Researcher: How can a binder cover a surface where acidic side chains, which favor water, lie beside nonpolar ones that favor burial? That is the problem at this site on 4a-hydroxytetrahydrobiopterin dehydratase from the Terrabacteria group.

The target is: MKRLNEYEVEERLEGLAEWRVVDDEIVRVYTLDSFPAALDFVQEVGSIAEHLNHHPRIIIDHKNVTLAATTHDSGGLTSKDFELAEACDAI

The starting nanobody is: QVQLQESGGGLVQPGGSLRLSCAASGFPVRLHRMSWVRQAPGEGREWVSSIGAGIGSTYYADSVKGRFTIARDNVKNTLYLLMDSLKSDDTAVYYCAKTKILAKDASNADYWGQGTQVTVSS

A model of the two together, with the target as the first chain:
């Protein structure tokens, strides 16, 4: 999987306004209406991750869900990270 | 392809009960937020109830709390709305919808059914 350069990352982020780059990850915090809603969201994230065979780091802190994606085998960000982010934003 | 087909509507007296069904195909209802939305004549659509993915936490509009129950059957891939203590204000076409969690309004549905008429009349 090809690691994206800084310009390619910036281009892919144009459609992902609430995602930002932190080190070698793209990160978004989703705030849901309740803890059960956060769990519902995480279950849909899990279904996407299995379908894409690409899994984010998921942190559930009450109503806040943090998703962080990177491609460890490539040492940075790849198209898979952005595909995952785009799908999660459509939940 | 995704299809949603509602049934079970009808004419009922105030205080009566009905069970609506929504048969889904093309996706498993257990993996998505599913909702009932209703529309009275000449009015906009009103969210009624939702059931979340997986565990299936349930949510209700204040106007129906304690009277309506949303449920699903994952084997039959079917969503239900159990309506008790019906009032004339509940008269509407009821729609089943596959809805988005992150969008906050009734236009957040990915797919809608054709609707089933519920009429509460004395």
């Amino acid at each position: 999987m090809k690691r994206l350069n800084e310009y390619e990352v910036e281009e892919r982020l144009e459609g992902l306004a609430e995602w930002r780059v932190v080190d070698d990850e793209i990160v978004r915090v989703y705030t849901l209406d309740s803890f059960p809603a956060a769990l519902d969201f995480v279950q849909e994230v899990g279904s996407i991750a299995e379908h894409l065979n690409h899994h984010p780091r998921i942190i559930i802190d009450h109503k806040n869900v943090t998703l962080a994606a990177t491609t460890h085998d490539s040492g940075g960000l790849t198209s898979k990270d952005f595909e995952l982010a785009e799908a999660c934003d459509a939940i | 392809q995704v299809q949603l087909q509602e049934s079970g509507g009808g004419l009922v007296q105030p205080g009566g009960s009905l069970r609506l069904s929504c048969a889904a195909s093309g996706f498993p209802v257990r993996l998505h937020r599913m909702s009932w939305v209703r529309q009275a004549p000449g009015e906009g659509r009103e969210w009624v109830s939702s059931i979340g993915a997986g565990i299936g936490s349930t949510y209700y509009a204040d106007s129906v709390k304690g009277r309506f129950t949303i449920a699903r059957d994952n084997v039959k891939n079917t969503l239900y709305l159990l309506m008790d203590s019906l009032k004339s204000d509940d008269t509407a076409v009821y729609y089943c919808a596959k809805t988005k969690i992150l969008a906050k309004d009734a236009s957040n549905a990915d797919y809608w059914g054709q609707g089933t008429q519920v009429t509460v009349s004395s």

Modeller: Every judgment of binding here rests on assessing interfaces in predicted structures, so structures and outcomes alike are computed, not measured. Numbering runs sequentially along each chain, without an antibody scheme. Each candidate is built from and compared with the reference, the best design so far.

Researcher: What does I101T do in CDR3, the binder's third variable loop?

Modeller: Predicted binding is reduced. Threonine is smaller and more polar than isoleucine, but neither this candidate nor the start docks reliably, so contacts cannot say why.

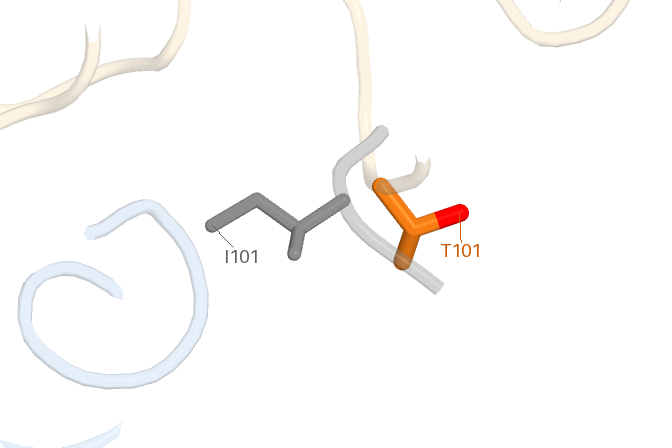
I101T is overlaid with no target residue nearby; close-ups show old side chains in gray, new ones in orange and any target residues in blue. Each close-up shows one of several predicted models, with close polar atoms joined by dashes; some don't hold up in repeat predictions, and the text doesn't count them.

Researcher: And A53R in CDR2 with K100L in CDR3?

Modeller: This is a poorer predicted binder. A positive charge moves between loops, and the placement stays uncertain.

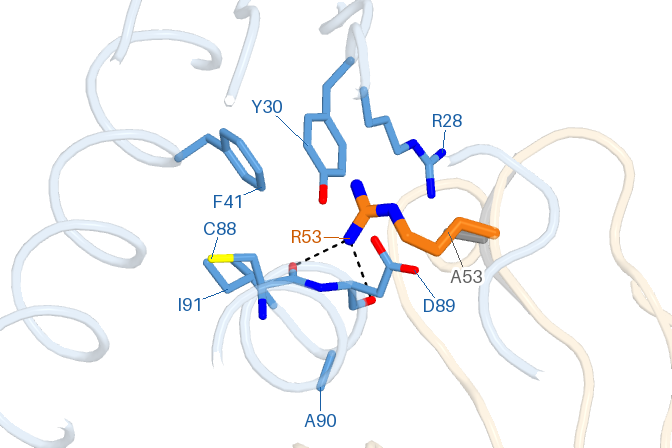
A53R is overlaid near target Tyr30, Phe41 and Asp89.

Researcher: What about L31V in CDR1 with I101R?

Modeller: The modelled interaction gets weaker. One nonpolar side chain shrinks and another becomes charged, with no dependable structure to interpret.

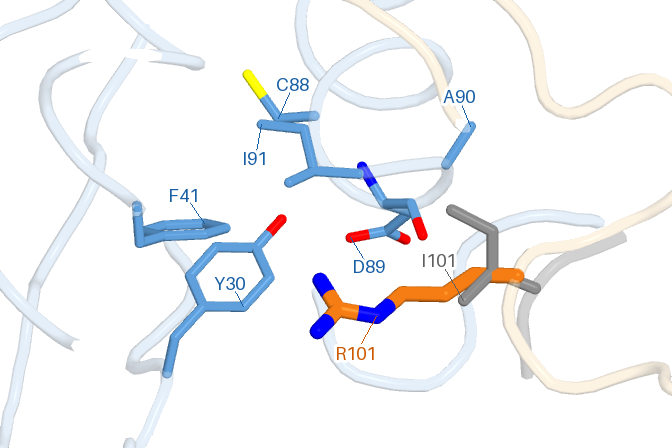
I101R is overlaid near target Tyr30, Phe41 and Ile91.

Researcher: How does K104T in CDR3 fare?

Modeller: It is predicted to diminish binding. Losing a positive charge may matter against an acidic surface, though the docking is too uncertain to tell.

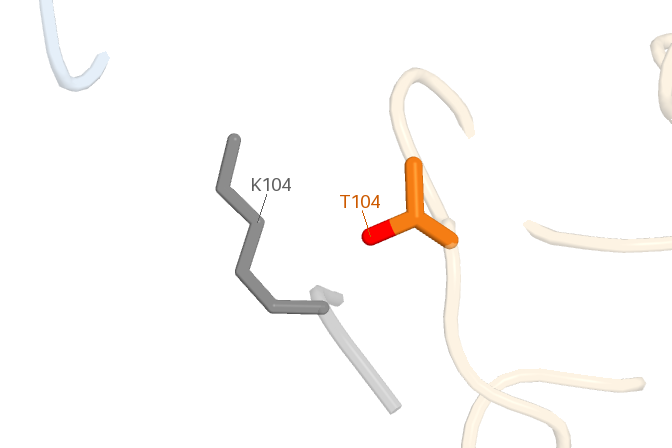
K104T is overlaid with no target residue in range.

Researcher: What comes of S57G in CDR2 with I101Y?

Modeller: The pair gives a poorer predicted binder. Glycine adds flexibility and tyrosine adds aromatic bulk, but where they meet the target is unresolved.

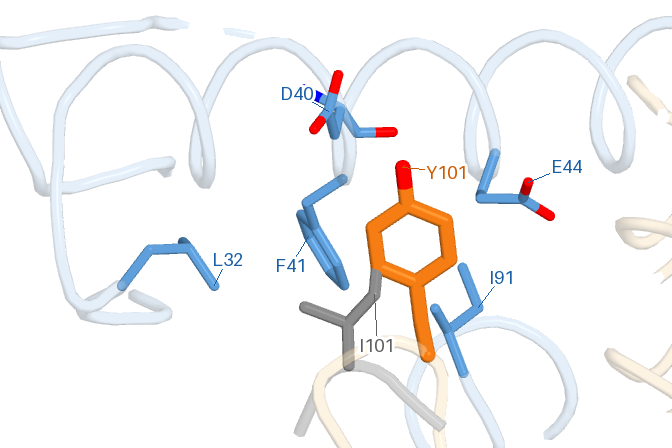
I101Y is shown with target Asp40, Phe41 and Glu44.

Researcher: And R33S in CDR1?

Modeller: Predicted binding is reduced. A long, charged side chain gives way to a short hydroxyl-bearing one, again without trustworthy contacts. The start remains the reference.

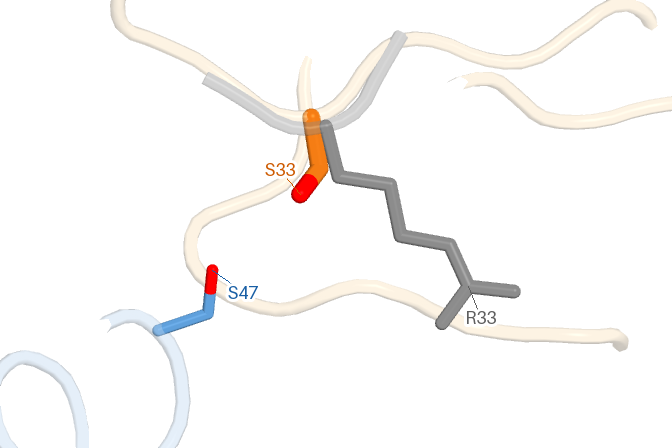
R33S is overlaid near target Ser47.

Researcher: What happens with S107I in CDR3?

Modeller: Predicted binding is greatly improved, and this becomes the reference. The nanobody now docks convincingly, yet its Ile107 makes no consistent contact with the target. The larger, nonpolar side chain may act indirectly by shaping the loop.

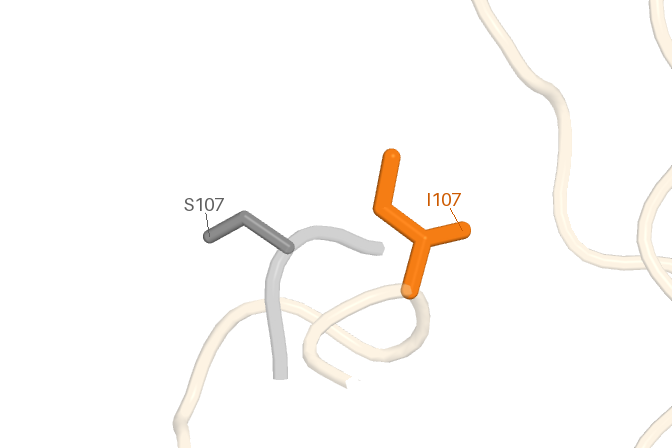
S107I is overlaid with no target residue close by.

Researcher: What about L31N with I101V?

Modeller: The modelled interaction gets stronger, and both changes carry forward. Binder Asn31, like the leucine before it, only grazes target Glu44 and Ser47. Binder Val101 keeps isoleucine's contacts with target Phe41 and Ile91 but leaves Asp40 and Glu44. Asparagine may suit its polar neighbors better, though neither change is isolated.

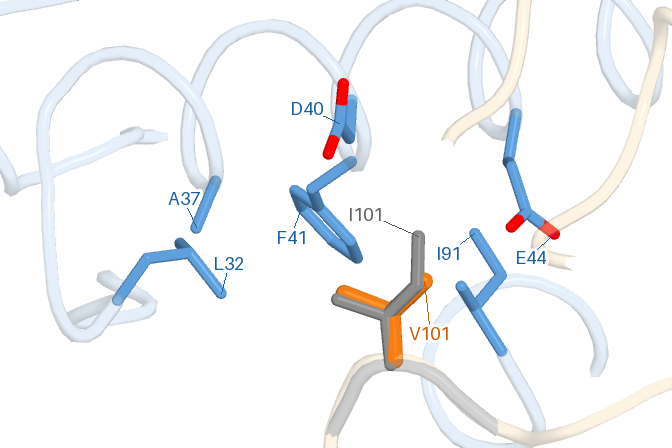
I101V is shown with target Asp40, Phe41, Glu44 and Ile91.

Researcher: And A53Q with V101I?

Modeller: Predicted binding is sharply reduced. Binder Ala53 sits lightly against Asp40, Gln43 and Glu44 on a target helix, and with both side chains enlarged the docking becomes unreliable. Crowding is plausible, but cannot be assigned to either.

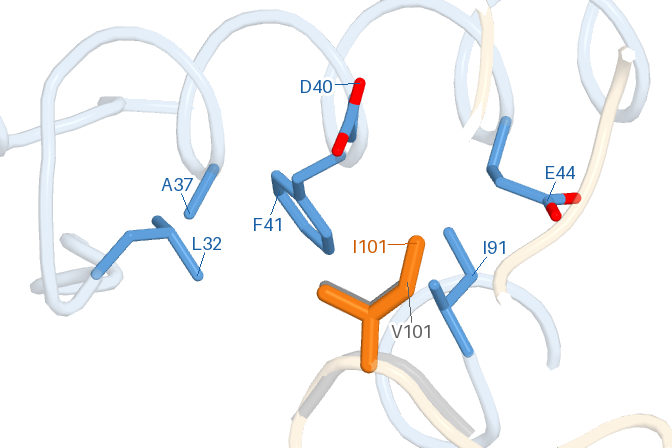
V101I is shown with target Phe41, Glu44 and Ile91.

Researcher: How do N31L and V101M fare together?

Modeller: They make a far poorer predicted binder. Binder Leu31 presses closer to target Ser47, while binder Met101 keeps target Phe41 but trades Ile91 for Leu32 and Asp40. Binder Tyr59 also loses its hydrogen bond to target Asp40, which may outweigh the new packing.

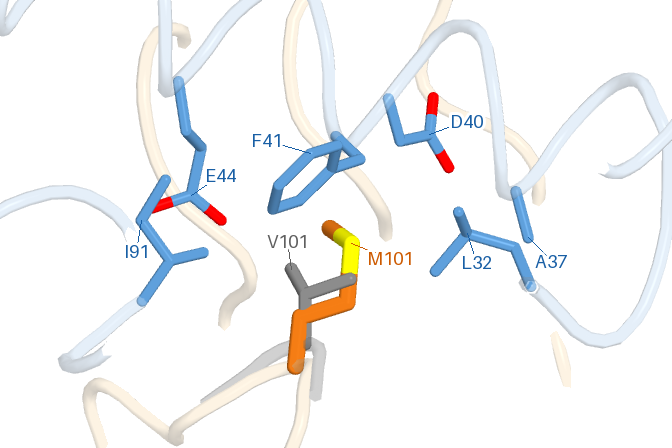
V101M is shown with target Leu32, Asp40 and Phe41.

Researcher: What about G54D in CDR2 with K100E?

Modeller: The modelled interaction gets much weaker, and the placement turns uncertain. In the reference, binder Gly54 brushes target Gln43, and binder Lys100 hydrogen-bonds to target Ala90's backbone while resting against Ile91. Two added carboxylates may be repelled by this acidic site.

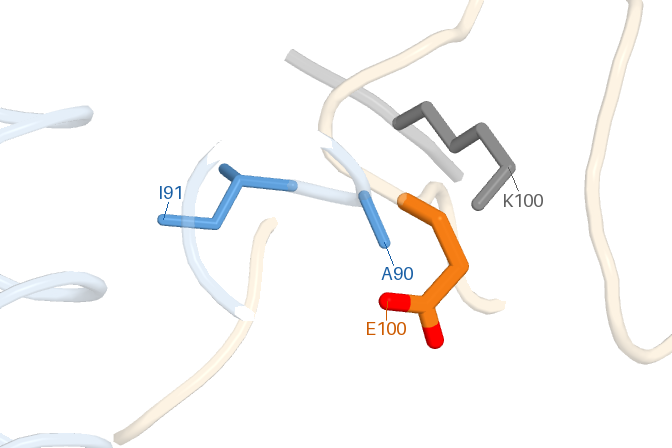
K100E is overlaid on the reference near target Ala90 and Ile91.

Researcher: What does Y59W do in CDR2?

Modeller: It is predicted to diminish binding severely. Binder Tyr59 hydrogen-bonds to target Asp40, whereas tryptophan lies against target Pro36 instead. This single change suggests that a larger ring cannot compensate for the hydroxyl's bond.

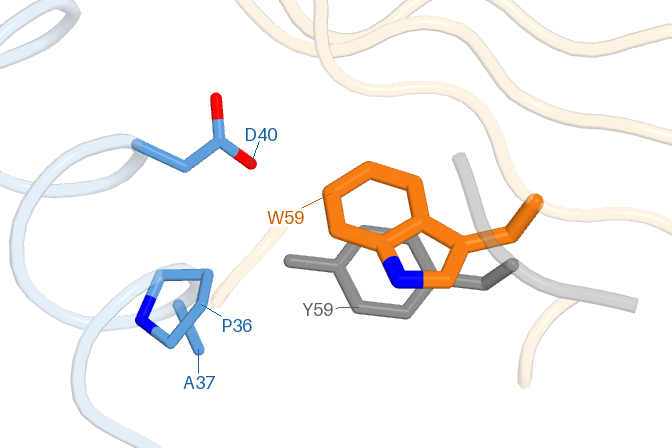
Y59W is shown with target Pro36, Ala37 and Asp40.

Researcher: And N31D with V101L?

Modeller: This is a better predicted binder and the new reference. Binder Asp31 turns a glancing contact into packing and a hydrogen bond with target Ser47. Binder Leu101 keeps target Phe41 and exchanges Ile91 for Asp40. A carboxylate is a good partner for serine's hydroxyl, though leucine's shape may also contribute.

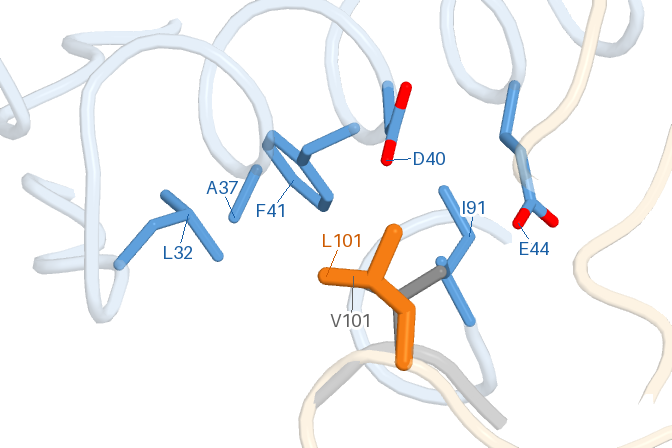
V101L is shown with target Asp40, Phe41 and Ile91.

Researcher: What comes of I55L with S57K, both in CDR2?

Modeller: Predicted binding is greatly reduced, and no reliable arrangement emerges. Binder Ile55 only skims target Gln43, but binder Ser57 hydrogen-bonds to target Asp40. Lysine may be too long to replace it despite the favorable charge, although the pairing leaves that open.

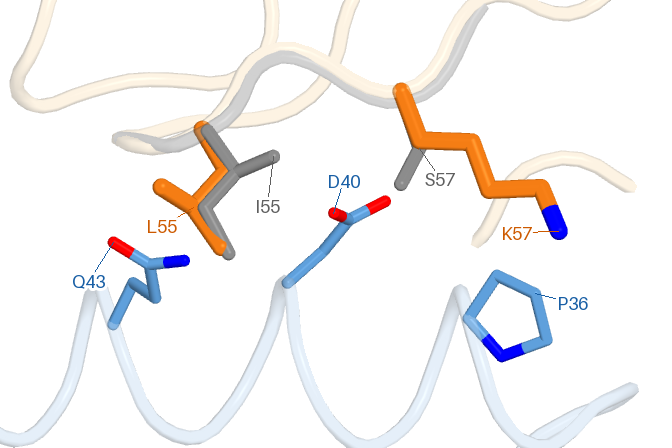
S57K and I55L are overlaid on the reference near target Pro36, Asp40 and Gln43.

Researcher: How about I55W alone?

Modeller: Predicted binding is essentially unchanged, so the reference keeps isoleucine. Both side chains make only slight contact with target Gln43, suggesting room for bulk but little to gain from it.

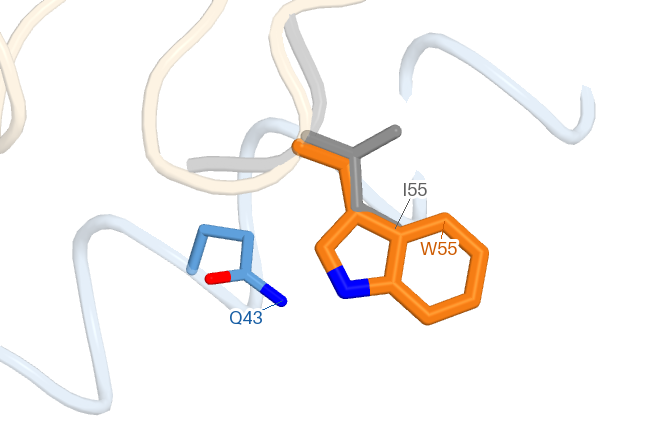
I55W is shown with target Gln43.

Researcher: And D31H with L101N?

Modeller: The modelled interaction gets far weaker, with no dependable docking. The binder gives up the carboxylate bonded to target Ser47 and puts a polar amide where leucine covered target Phe41. Either could be responsible.

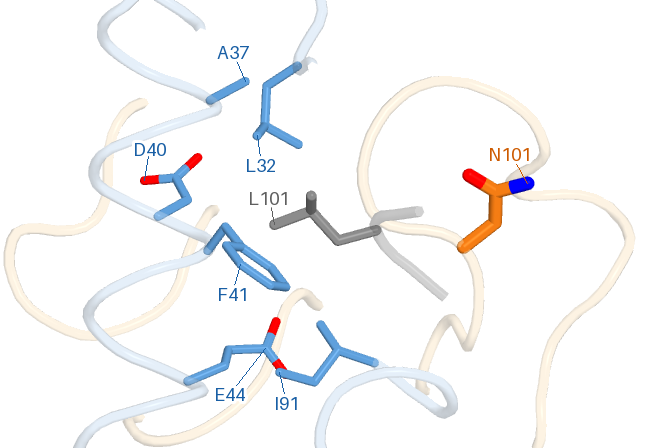
L101N is overlaid on the reference near target Asp40 and Phe41.

Researcher: What happens when D31L accompanies A103K in CDR3?

Modeller: The result is a much poorer predicted binder. Binder Leu31 cannot form aspartate's hydrogen bond and merely brushes target Glu44 and Ser47. Binder position 103 has no lasting target contact as alanine or lysine, so the lost bond is the likelier cause, though an effect on the loop remains possible.

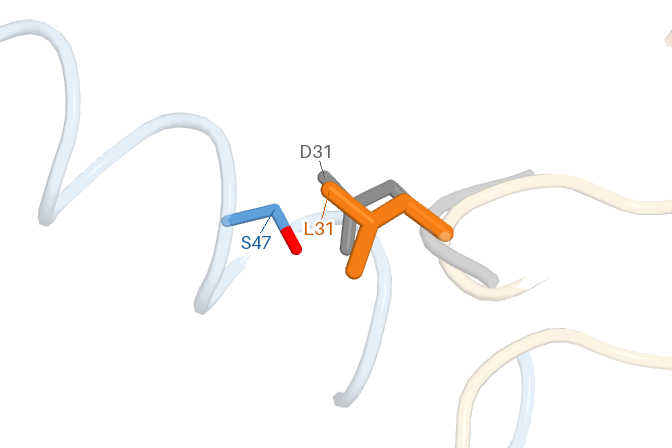
D31L is shown with target Ser47.

Researcher: What about A53L with L101I?

Modeller: They are predicted to diminish binding greatly. Binder Leu53 extends alanine's packing from target Glu44 to Asp40 and Gln43, and its backbone hydrogen-bonds to Asp40. Binder Ile101 adds target Glu44 and Ile91 to leucine's contacts. However, binder Asp31 loses its hold on target Ser47, and binder Arg33 loses its backbone hydrogen bond to target Glu44. The new packing may push CDR1 out of place.

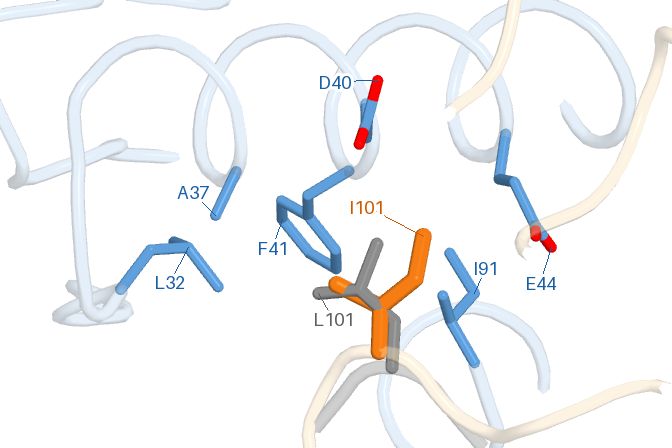
L101I is shown with target Asp40, Phe41, Glu44 and Ile91.

Researcher: And A103P?

Modeller: Predicted binding is reduced. Neither alanine nor proline steadily touches the target here, and binder Ala53 even gains contact with target Gln43, so contacts do not explain the decline. Proline may constrain the loop unfavorably.

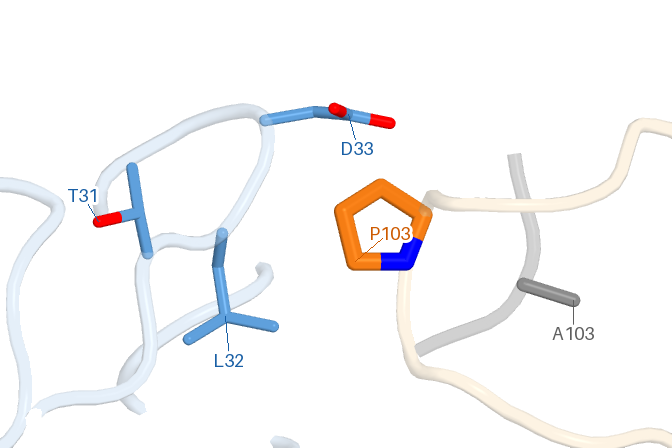
A103P is overlaid near target Thr31, Leu32 and Asp33.

Researcher: Which design ranks highest overall?

Modeller: The one carrying L31D, I101L and S107I relative to the start. It is a far better predicted binder than the start, with a confidently modelled interface.

Its sequence is: QVQLQESGGGLVQPGGSLRLSCAASGFPVRDHRMSWVRQAPGEGREWVSSIGAGIGSTYYADSVKGRFTIARDNVKNTLYLLMDSLKSDDTAVYYCAKTKLLAKDAINADYWGQGTQVTVSS

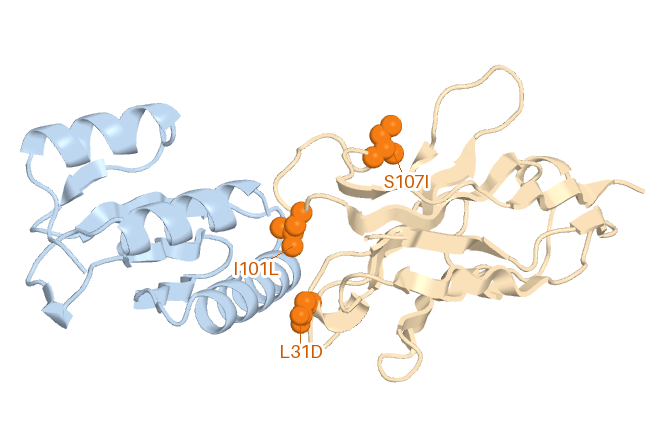
The whole final complex shows the target in pale blue, the binder in pale orange and the changed side chains as orange spheres.

Researcher: What does this target want from a binder?

Modeller: The predictions favor nonpolar packing from CDR3, flanked by well-placed polar groups. Binder Leu101 covers target Asp40 and Phe41. Binder Leu102 lies against target Tyr30, Phe41, Asp89 and Ile91, pairing backbones with the last. Two binder lysines frame them: Lys100 meets target Ala90 and Ile91, and Lys104 forms a salt bridge with target Asp33. Isoleucine is favored at binder position 107, apparently indirectly.

Along the target helix, they favor hydrogen bonds linking binder Asp31 with target Ser47, the backbone of binder Arg33 with target Glu44, and the hydroxyl-bearing binder Ser57 and Tyr59 with target Asp40. They argue against tryptophan at binder position 59 and proline at 103. Less certainly, because those changes come in pairs, they also disfavor leucine at 31, bulk at 53, lysine at 57, acids at 54 and 100, and asparagine at 101. Extra packing is not predicted to pay when it costs existing hydrogen bonds.